# Side-chain changes in a minibinder for an AsnC family regulator

The target was an AsnC family transcriptional regulator from the Terrabacteria group, possibly just one domain of it.

Target sequence: MVESILRILEDEGQCSAADLAERLGGDEAEIAAQLEALENDHVILGYRTLIDWEKIDEKRIYAFIEVKATPERGHGFDRLGDHIARFHEVHAVHLVSGTHDLNVIVHGKDLREVALFVSEKLAPLHGVNSTATSFILKSYKLEDRVIETESEDRRLSVTP

Starting 64-residue minibinder: GHNVRVKIDEEKTEDGKLNITATLRGKDKKYDEEIKKARKAVYDYFEEVKKKVPDANIVIIFEQ

Predicted structure:
Amino acid sequence: MVESILRILEDEGQCSAADLAERLGGDEAEIAAQLEALENDHVILGYRTLIDWEKIDEKRIYAFIEVKATPERGHGFDRLGDHIARFHEVHAVHLVSGTHDLNVIVHGKDLREVALFVSEKLAPLHGVNSTATSFILKSYKLEDRVIETESEDRRLSVTP
Amino acid sequence: GHNVRVKIDEEKTEDGKLNITATLRGKDKKYDEEIKKARKAVYDYFEEVKKKVPDANIVIIFEQ
């Protein structure tokens, strides 16, 4: 039951306990309790809407940052990773295997804003030895959703 | 645009200074607006860095 609930939520986003009970043939009150427990235990981290910002003419760019760092004795990279995660510019932080230690994804209005975040806030952090920033030019798929080009959007809109 | 790629590498030297390298990849065409925008953004960024970190070592590399 729990796995089925989580798969529906992952695929469709937030659903009411009533909707889940109808789909799964279960008891609404029991499912509501299971949802509350999953949220309280932080199995469900939250709900978010996926947005293609390019289609609404909003200034937003993303960058991928490779970080090489010195691990802290007794803590590895956890304190650094937690610190980086608290910047509002940071979309994701991962400890990774490979030639660098952390992957950081950030957003900003333009190249200048992202680059200044790196030079002023990220690169100066204790334990950060080097950073390499690559700007994401186009996204083809995000969180299991294929991103279609603007020319394939056929939704009618009322215009003057 | 996707006609110009920008990469910015930063590392600390042994004496604690910053080495910052911006690499721009794409053909350097006078009429390509994307290249002009990317170059301006990089120059504007380095202008800010010089104000805030005046002893940073800054390098711009242009690749075809």

The site ran from a target helix (L111 to E120), through a loop (A123 to V128), into a strand (N129 to F135) and on to L137. Every structure and binding effect here came from computation, not from an experiment. Each step changed the template, meaning the best design so far. The first template was the starting binder, which could not be placed reliably on the target.

## 1. V to M at position 6

V6 sat in the binder's first strand, with no dependable contacts to read. Within the binder, this change decreased predicted affinity. The methionine variant also lacked a reliable pose, so contacts could not explain the loss, though valine's branched side chain generally suits strands well. V6 stayed.

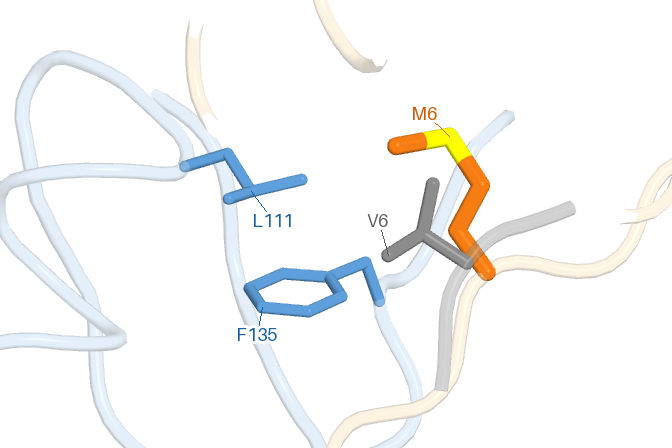
V to M at position 6 near target L111 and F135, with the old side chain gray, the new one orange and target residues blue. Here and below, any dashes link polar atoms that lie close in one sampled model; only those that persist from model to model count as bonds in the text.

## 2. Y to F at position 45

Y45 lay in the binder's helix, its partners still uncertain. The variant came out as affinity-enhancing in the prediction and became the template.

The binder now had a credible pose, with F45 against A115, L116 and S119 of the target helix. Phenylalanine is tyrosine without the hydroxyl, so this largely nonpolar patch probably welcomed the ring but had no good place for a buried polar tip.

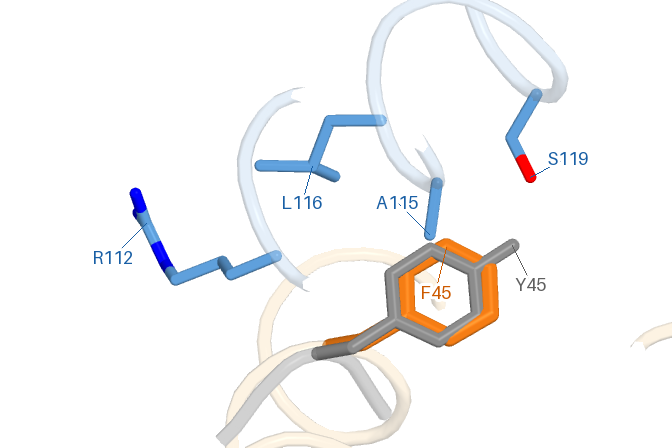
Y to F at position 45, with target R112, A115, L116 and S119.

## 3. E to D at position 48

E48, a helical turn beyond F45, formed a salt bridge with target R112 and rested on L116. The binder carrying aspartate outperformed the template in modelled binding and replaced it.

D48 kept both interactions. Elsewhere, binder E10 and L18 gained contact with target A123, and binder K12 gained a hydrogen bond to the backbone of P124. The shorter acid may have let the binder settle closer to the target loop while preserving the charge pair.

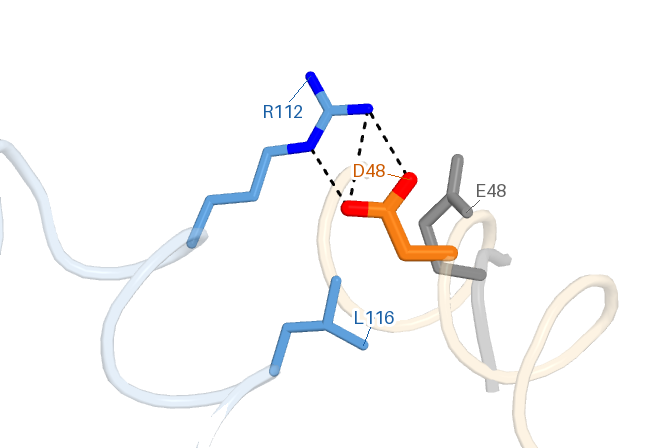
E to D at position 48, with target R112 and L116.

## 4. V to F at position 49

V49, in the binder's helix, only grazed target S119. Against the template, phenylalanine was predicted to lose on binding by a wide margin.

The variant no longer docked convincingly. A light contact need not mean spare room, and the large ring probably crowded the target helix or the binder's own side chains. V49 was kept.

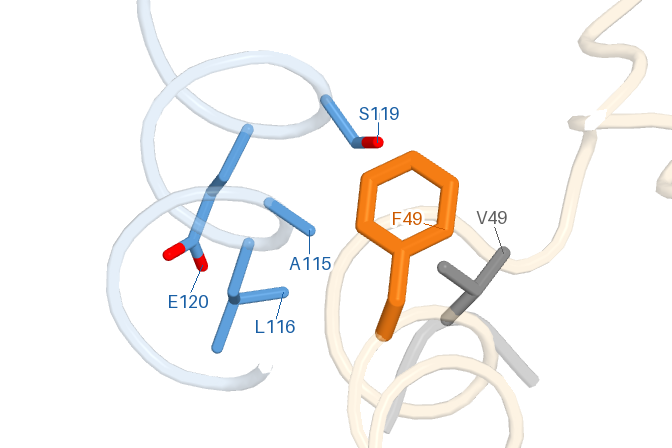
V to F at position 49, overlaid on the template's pose beside target A115, L116, S119 and E120.

## 5. E to I at position 10 and L to F at position 18

E10, in the first strand, hydrogen-bonded to target S119, leaned on S119 and A123, and paired its backbone with T131. L18, in the second strand, touched A123. Together the changes did not appreciably alter predicted affinity, and neither was carried forward.

I10 gave up the side-chain hydrogen bond but added V118 to its packing, while F18 also reached P124. Binder K12 lost its hydrogen bond to the P124 backbone and gained one to that of A123, and binder K52 left L116. The gains and losses may have cancelled.

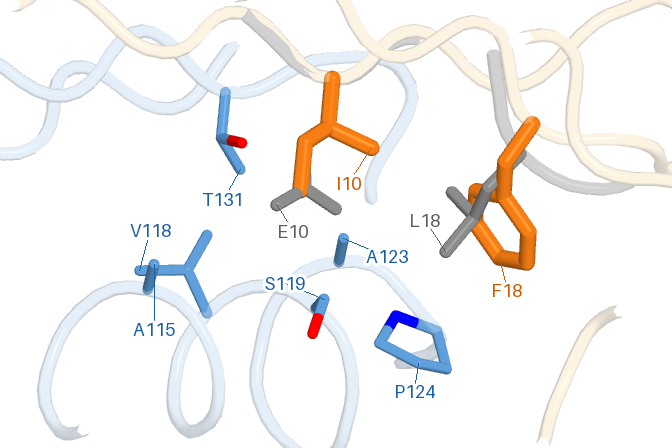
E to I at position 10 and L to F at position 18, with target residues including V118, S119, A123 and P124.

## 6. E to S at position 47

E47 was a helix residue with no lasting target contact. The serine variant was computed to be strongly affinity-lowering and was dropped.

S47 made no steady contact either. Binder V42 picked up target L111, but E10 lost A123, and K12 lost its hydrogen bonds to the backbone of P124 and L125. Serine favors helices less than glutamate, so one possible cause was a disturbed helix that shifted the binder off the target loop.

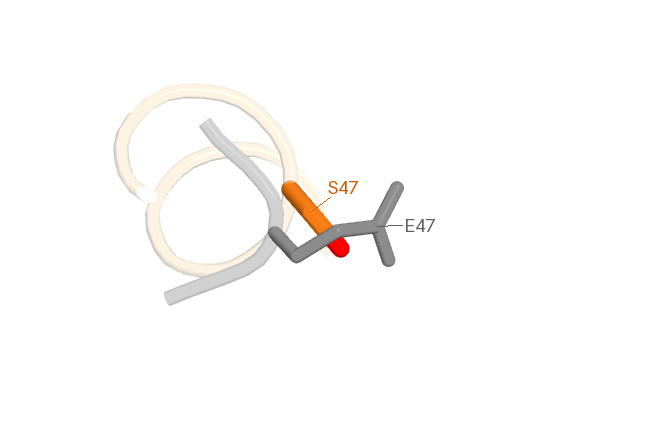
E to S at position 47, with no target residue near enough to draw.

## 7. E to N at position 11 and A to K at position 41

E11, in the first strand, lay against target S130, and A41, in the helix, against L111. The binder carrying both changes badly underperformed the template in predicted binding and was set aside.

No trustworthy pose remained. Lysine could have forced bulk and charge against a leucine, and asparagine could have weakened the strand, but neither was tested alone.

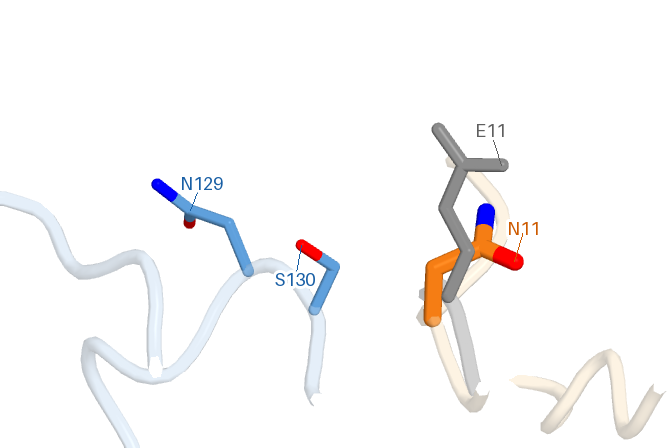
E to N at position 11, with target N129 and S130.

## 8. E to Y at position 10

The template still had E10, touching target S119 and A123 and paired with T131. Against it, tyrosine was expected to lose heavily on binding.

This variant had no dependable pose. Since both glutamate and isoleucine had fitted, the likely problem was the size and rigidity of a ring between the target's helix and strand. The template was unchanged.

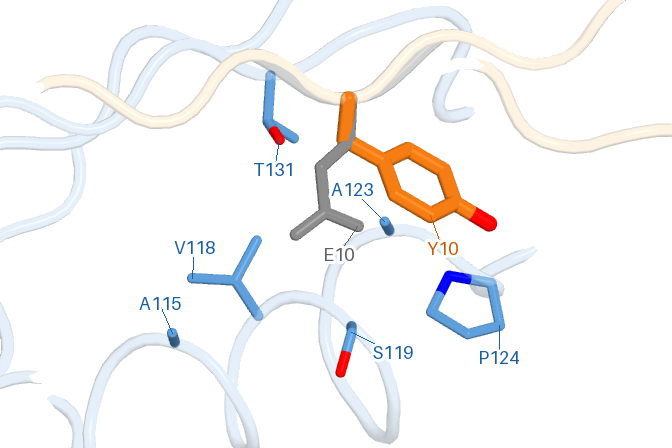
E to Y at position 10, with target residues including V118, S119, A123 and T131.

## 9. E to I at position 10 and V to R at position 53

E10 had those same contacts, and V53, in the loop after the binder's helix, rested on target S119. This pair of changes increased predicted affinity, and both entered the template.

I10 packed against V118, S119 and A123 and kept the backbone pairing with T131, while R53 only brushed S119 and P124. Binder K12 gained a hydrogen bond to the A123 backbone, as L18 lost A123 and K52 lost L116. Isoleucine plausibly suited this mostly nonpolar spot, but it had only tied when paired with F18. Neither change was tried alone, so the credit belonged to the pair.

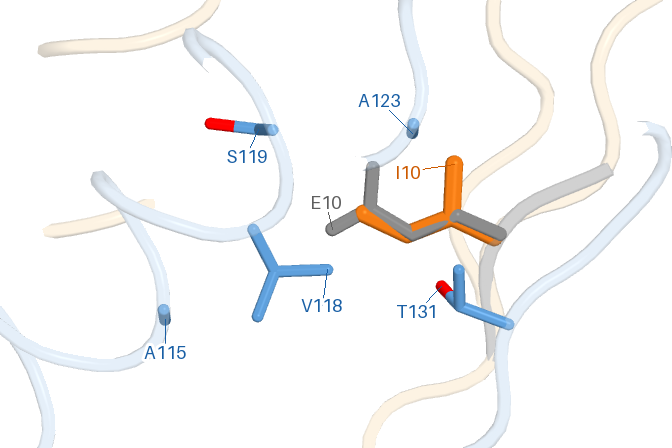
E to I at position 10, with target A115, V118, S119, A123 and T131.

## 10. H to N at position 2 and K to A at position 37

H2, near the binder's N terminus, touched target L137, while K37 in the helix had no stable partner on the target. The variant was modelled as affinity-preserving and was not adopted. N2 still touched L137 and A37 stayed out of the interface, so little had changed there.

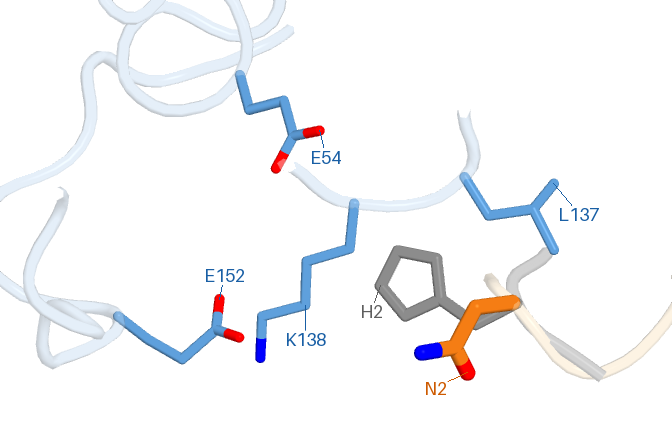
H to N at position 2, with target E54, L137, K138 and E152.

## 11. K to R at position 36 and V to T at position 59

Neither K36 in the helix nor V59 in the third strand engaged the target steadily. The binder carrying both changes roughly matched the template in predicted binding, and the template stood. The new residues also stayed clear of the target, and keeping the charge at 36 and the branched shape at 59 probably limited any disturbance to the fold.

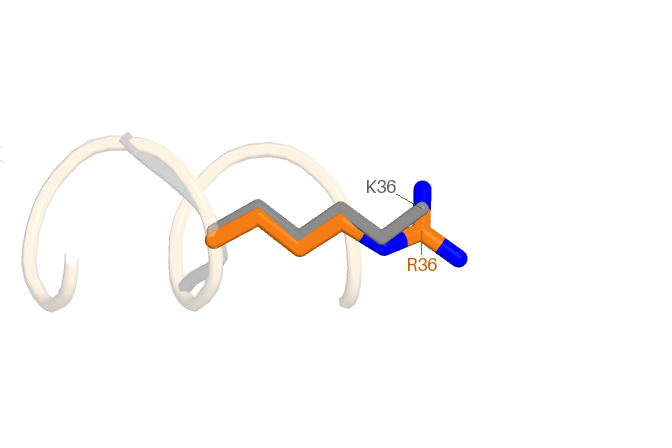
K to R at position 36, with no target residue in drawing range.

## 12. L to F at position 18 and R to Q at position 39

L18 by now only skimmed target S119, and R39 in the helix had no regular contact. Against the template, the pair likely tied on computed binding and was not kept.

F18 spread over S119, A123 and P124, while Q39 remained uninvolved. As in step 5, the ring added contact without a net benefit for the variant, perhaps because it lay at the rim of the interface.

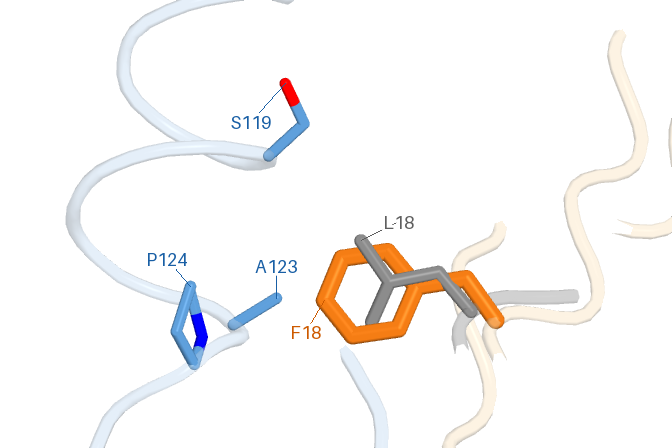
L to F at position 18, with target S119, A123 and P124.

## 13. H to N at position 2

H2, resting on target L137, was now changed alone. This left predicted affinity essentially unaltered, so H2 stayed. Asparagine made the same contact, suggesting that it did not depend on the histidine ring.

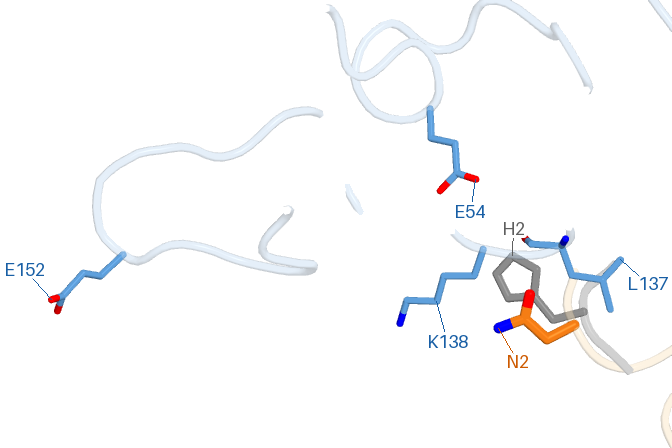
H to N at position 2 alone, beside target E54, L137, K138 and E152.

## 14. K to A at position 37

K37 had no persistent target contact. The alanine variant was predicted to preserve affinity and was not taken forward. A37 had no such contact either, and alanine suits helices, which may explain why it was tolerated.

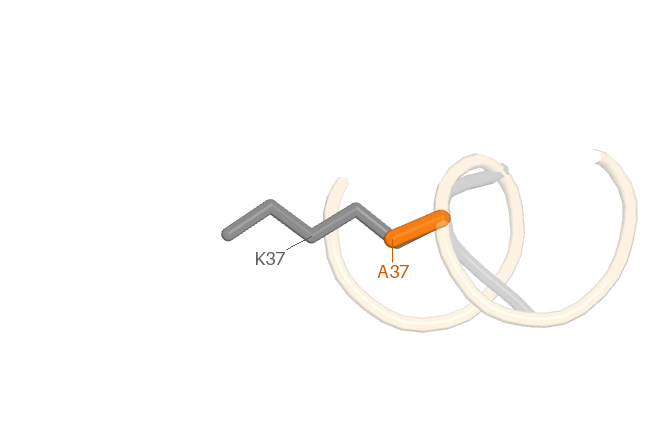
K to A at position 37, with no target residue close enough to show.

## 15. E to P at position 14

E14 sat in the loop between the first two strands, without a steady hold on the target. The binder carrying proline about matched the template in modelled binding, and E14 remained. P14 added no contact, and the loop apparently accommodated its restricted backbone.

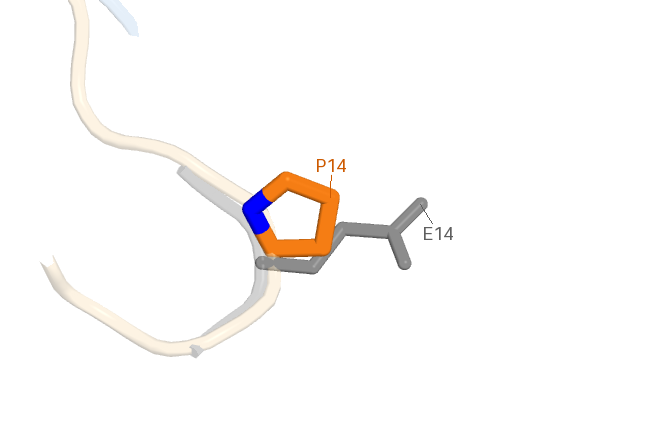
E to P at position 14, with no target residue near enough to appear.

## 16. K to R at position 36

K36, outside the interface, was changed on its own. Against the template, arginine was expected to tie on binding, and lysine was retained. R36 found no target partner, consistent with step 11.

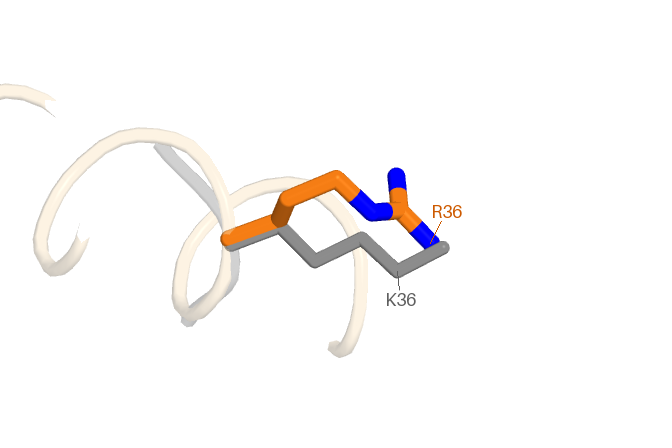
K to R at position 36 alone, with no target residue close enough to draw.

## 17. E to L at position 63

E63, at the end of the third strand, made no sustained target contact. The change had no clear effect on predicted affinity and was not kept. L63 stayed off the target too, so its nonpolar surface presumably had nothing there to pack against.

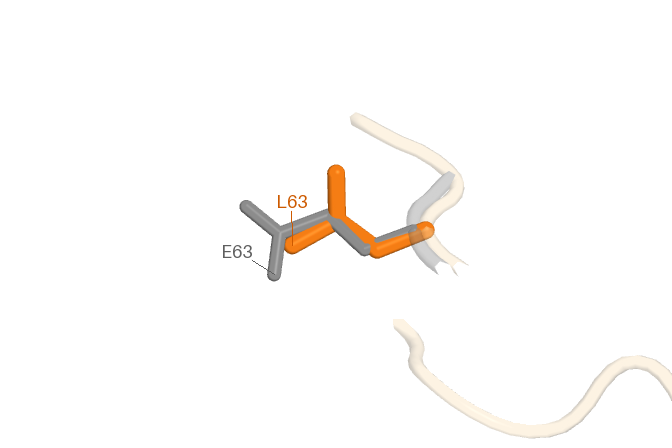
E to L at position 63, with no target residue within range.

## The resulting design

The best design was the template from step 9, carrying I10, F45, D48 and R53. It had a confidently modelled interface and far better predicted binding than the start.

Final sequence: GHNVRVKIDIEKTEDGKLNITATLRGKDKKYDEEIKKARKAVYDFFEDVKKKRPDANIVIIFEQ

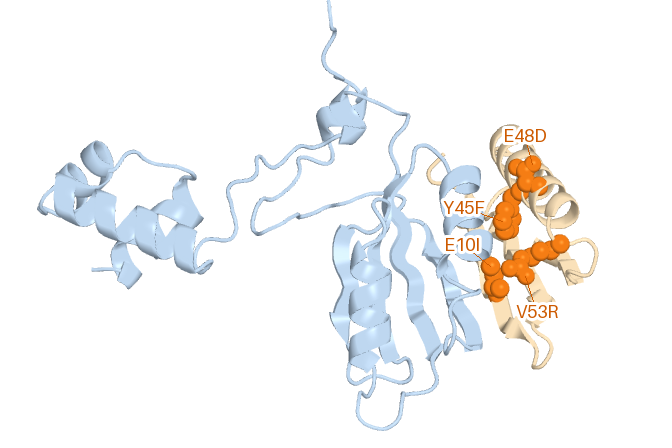
The final complex, with the target pale blue, the binder pale orange and side chains differing from the start as orange spheres.

## What the target wanted from a binder

The predictions favored a binder strand paired with the target's strand, through backbone hydrogen bonds from I8 to T133, I10 to T131 and K12 to N129. Compact nonpolar side chains lined it: V6 on target L111 and F135, I8 on F135, and I10 on V118, S119 and A123. Binder E11 rested on S130, and K12 also hydrogen-bonded to the backbone of A123, P124, L125 and V128.

Along the target helix, they favored phenylalanine at binder position 45 over A115, L116 and S119, flanked by complementary charges: the short acid D48 with target R112, and K52 with target E120. Arginine at 53 was supported only together with I10.

They disfavored tyrosine at binder positions 10 and 45, phenylalanine at 49, methionine at 6 (judged before there was a reliable pose), and N11 combined with K41. The changes tried at 2, 14, 18, 36, 37, 39, 59 and 63 made little predicted difference. Lying outside the interface was no guarantee of tolerance, though, since serine at 47 was strongly disfavored.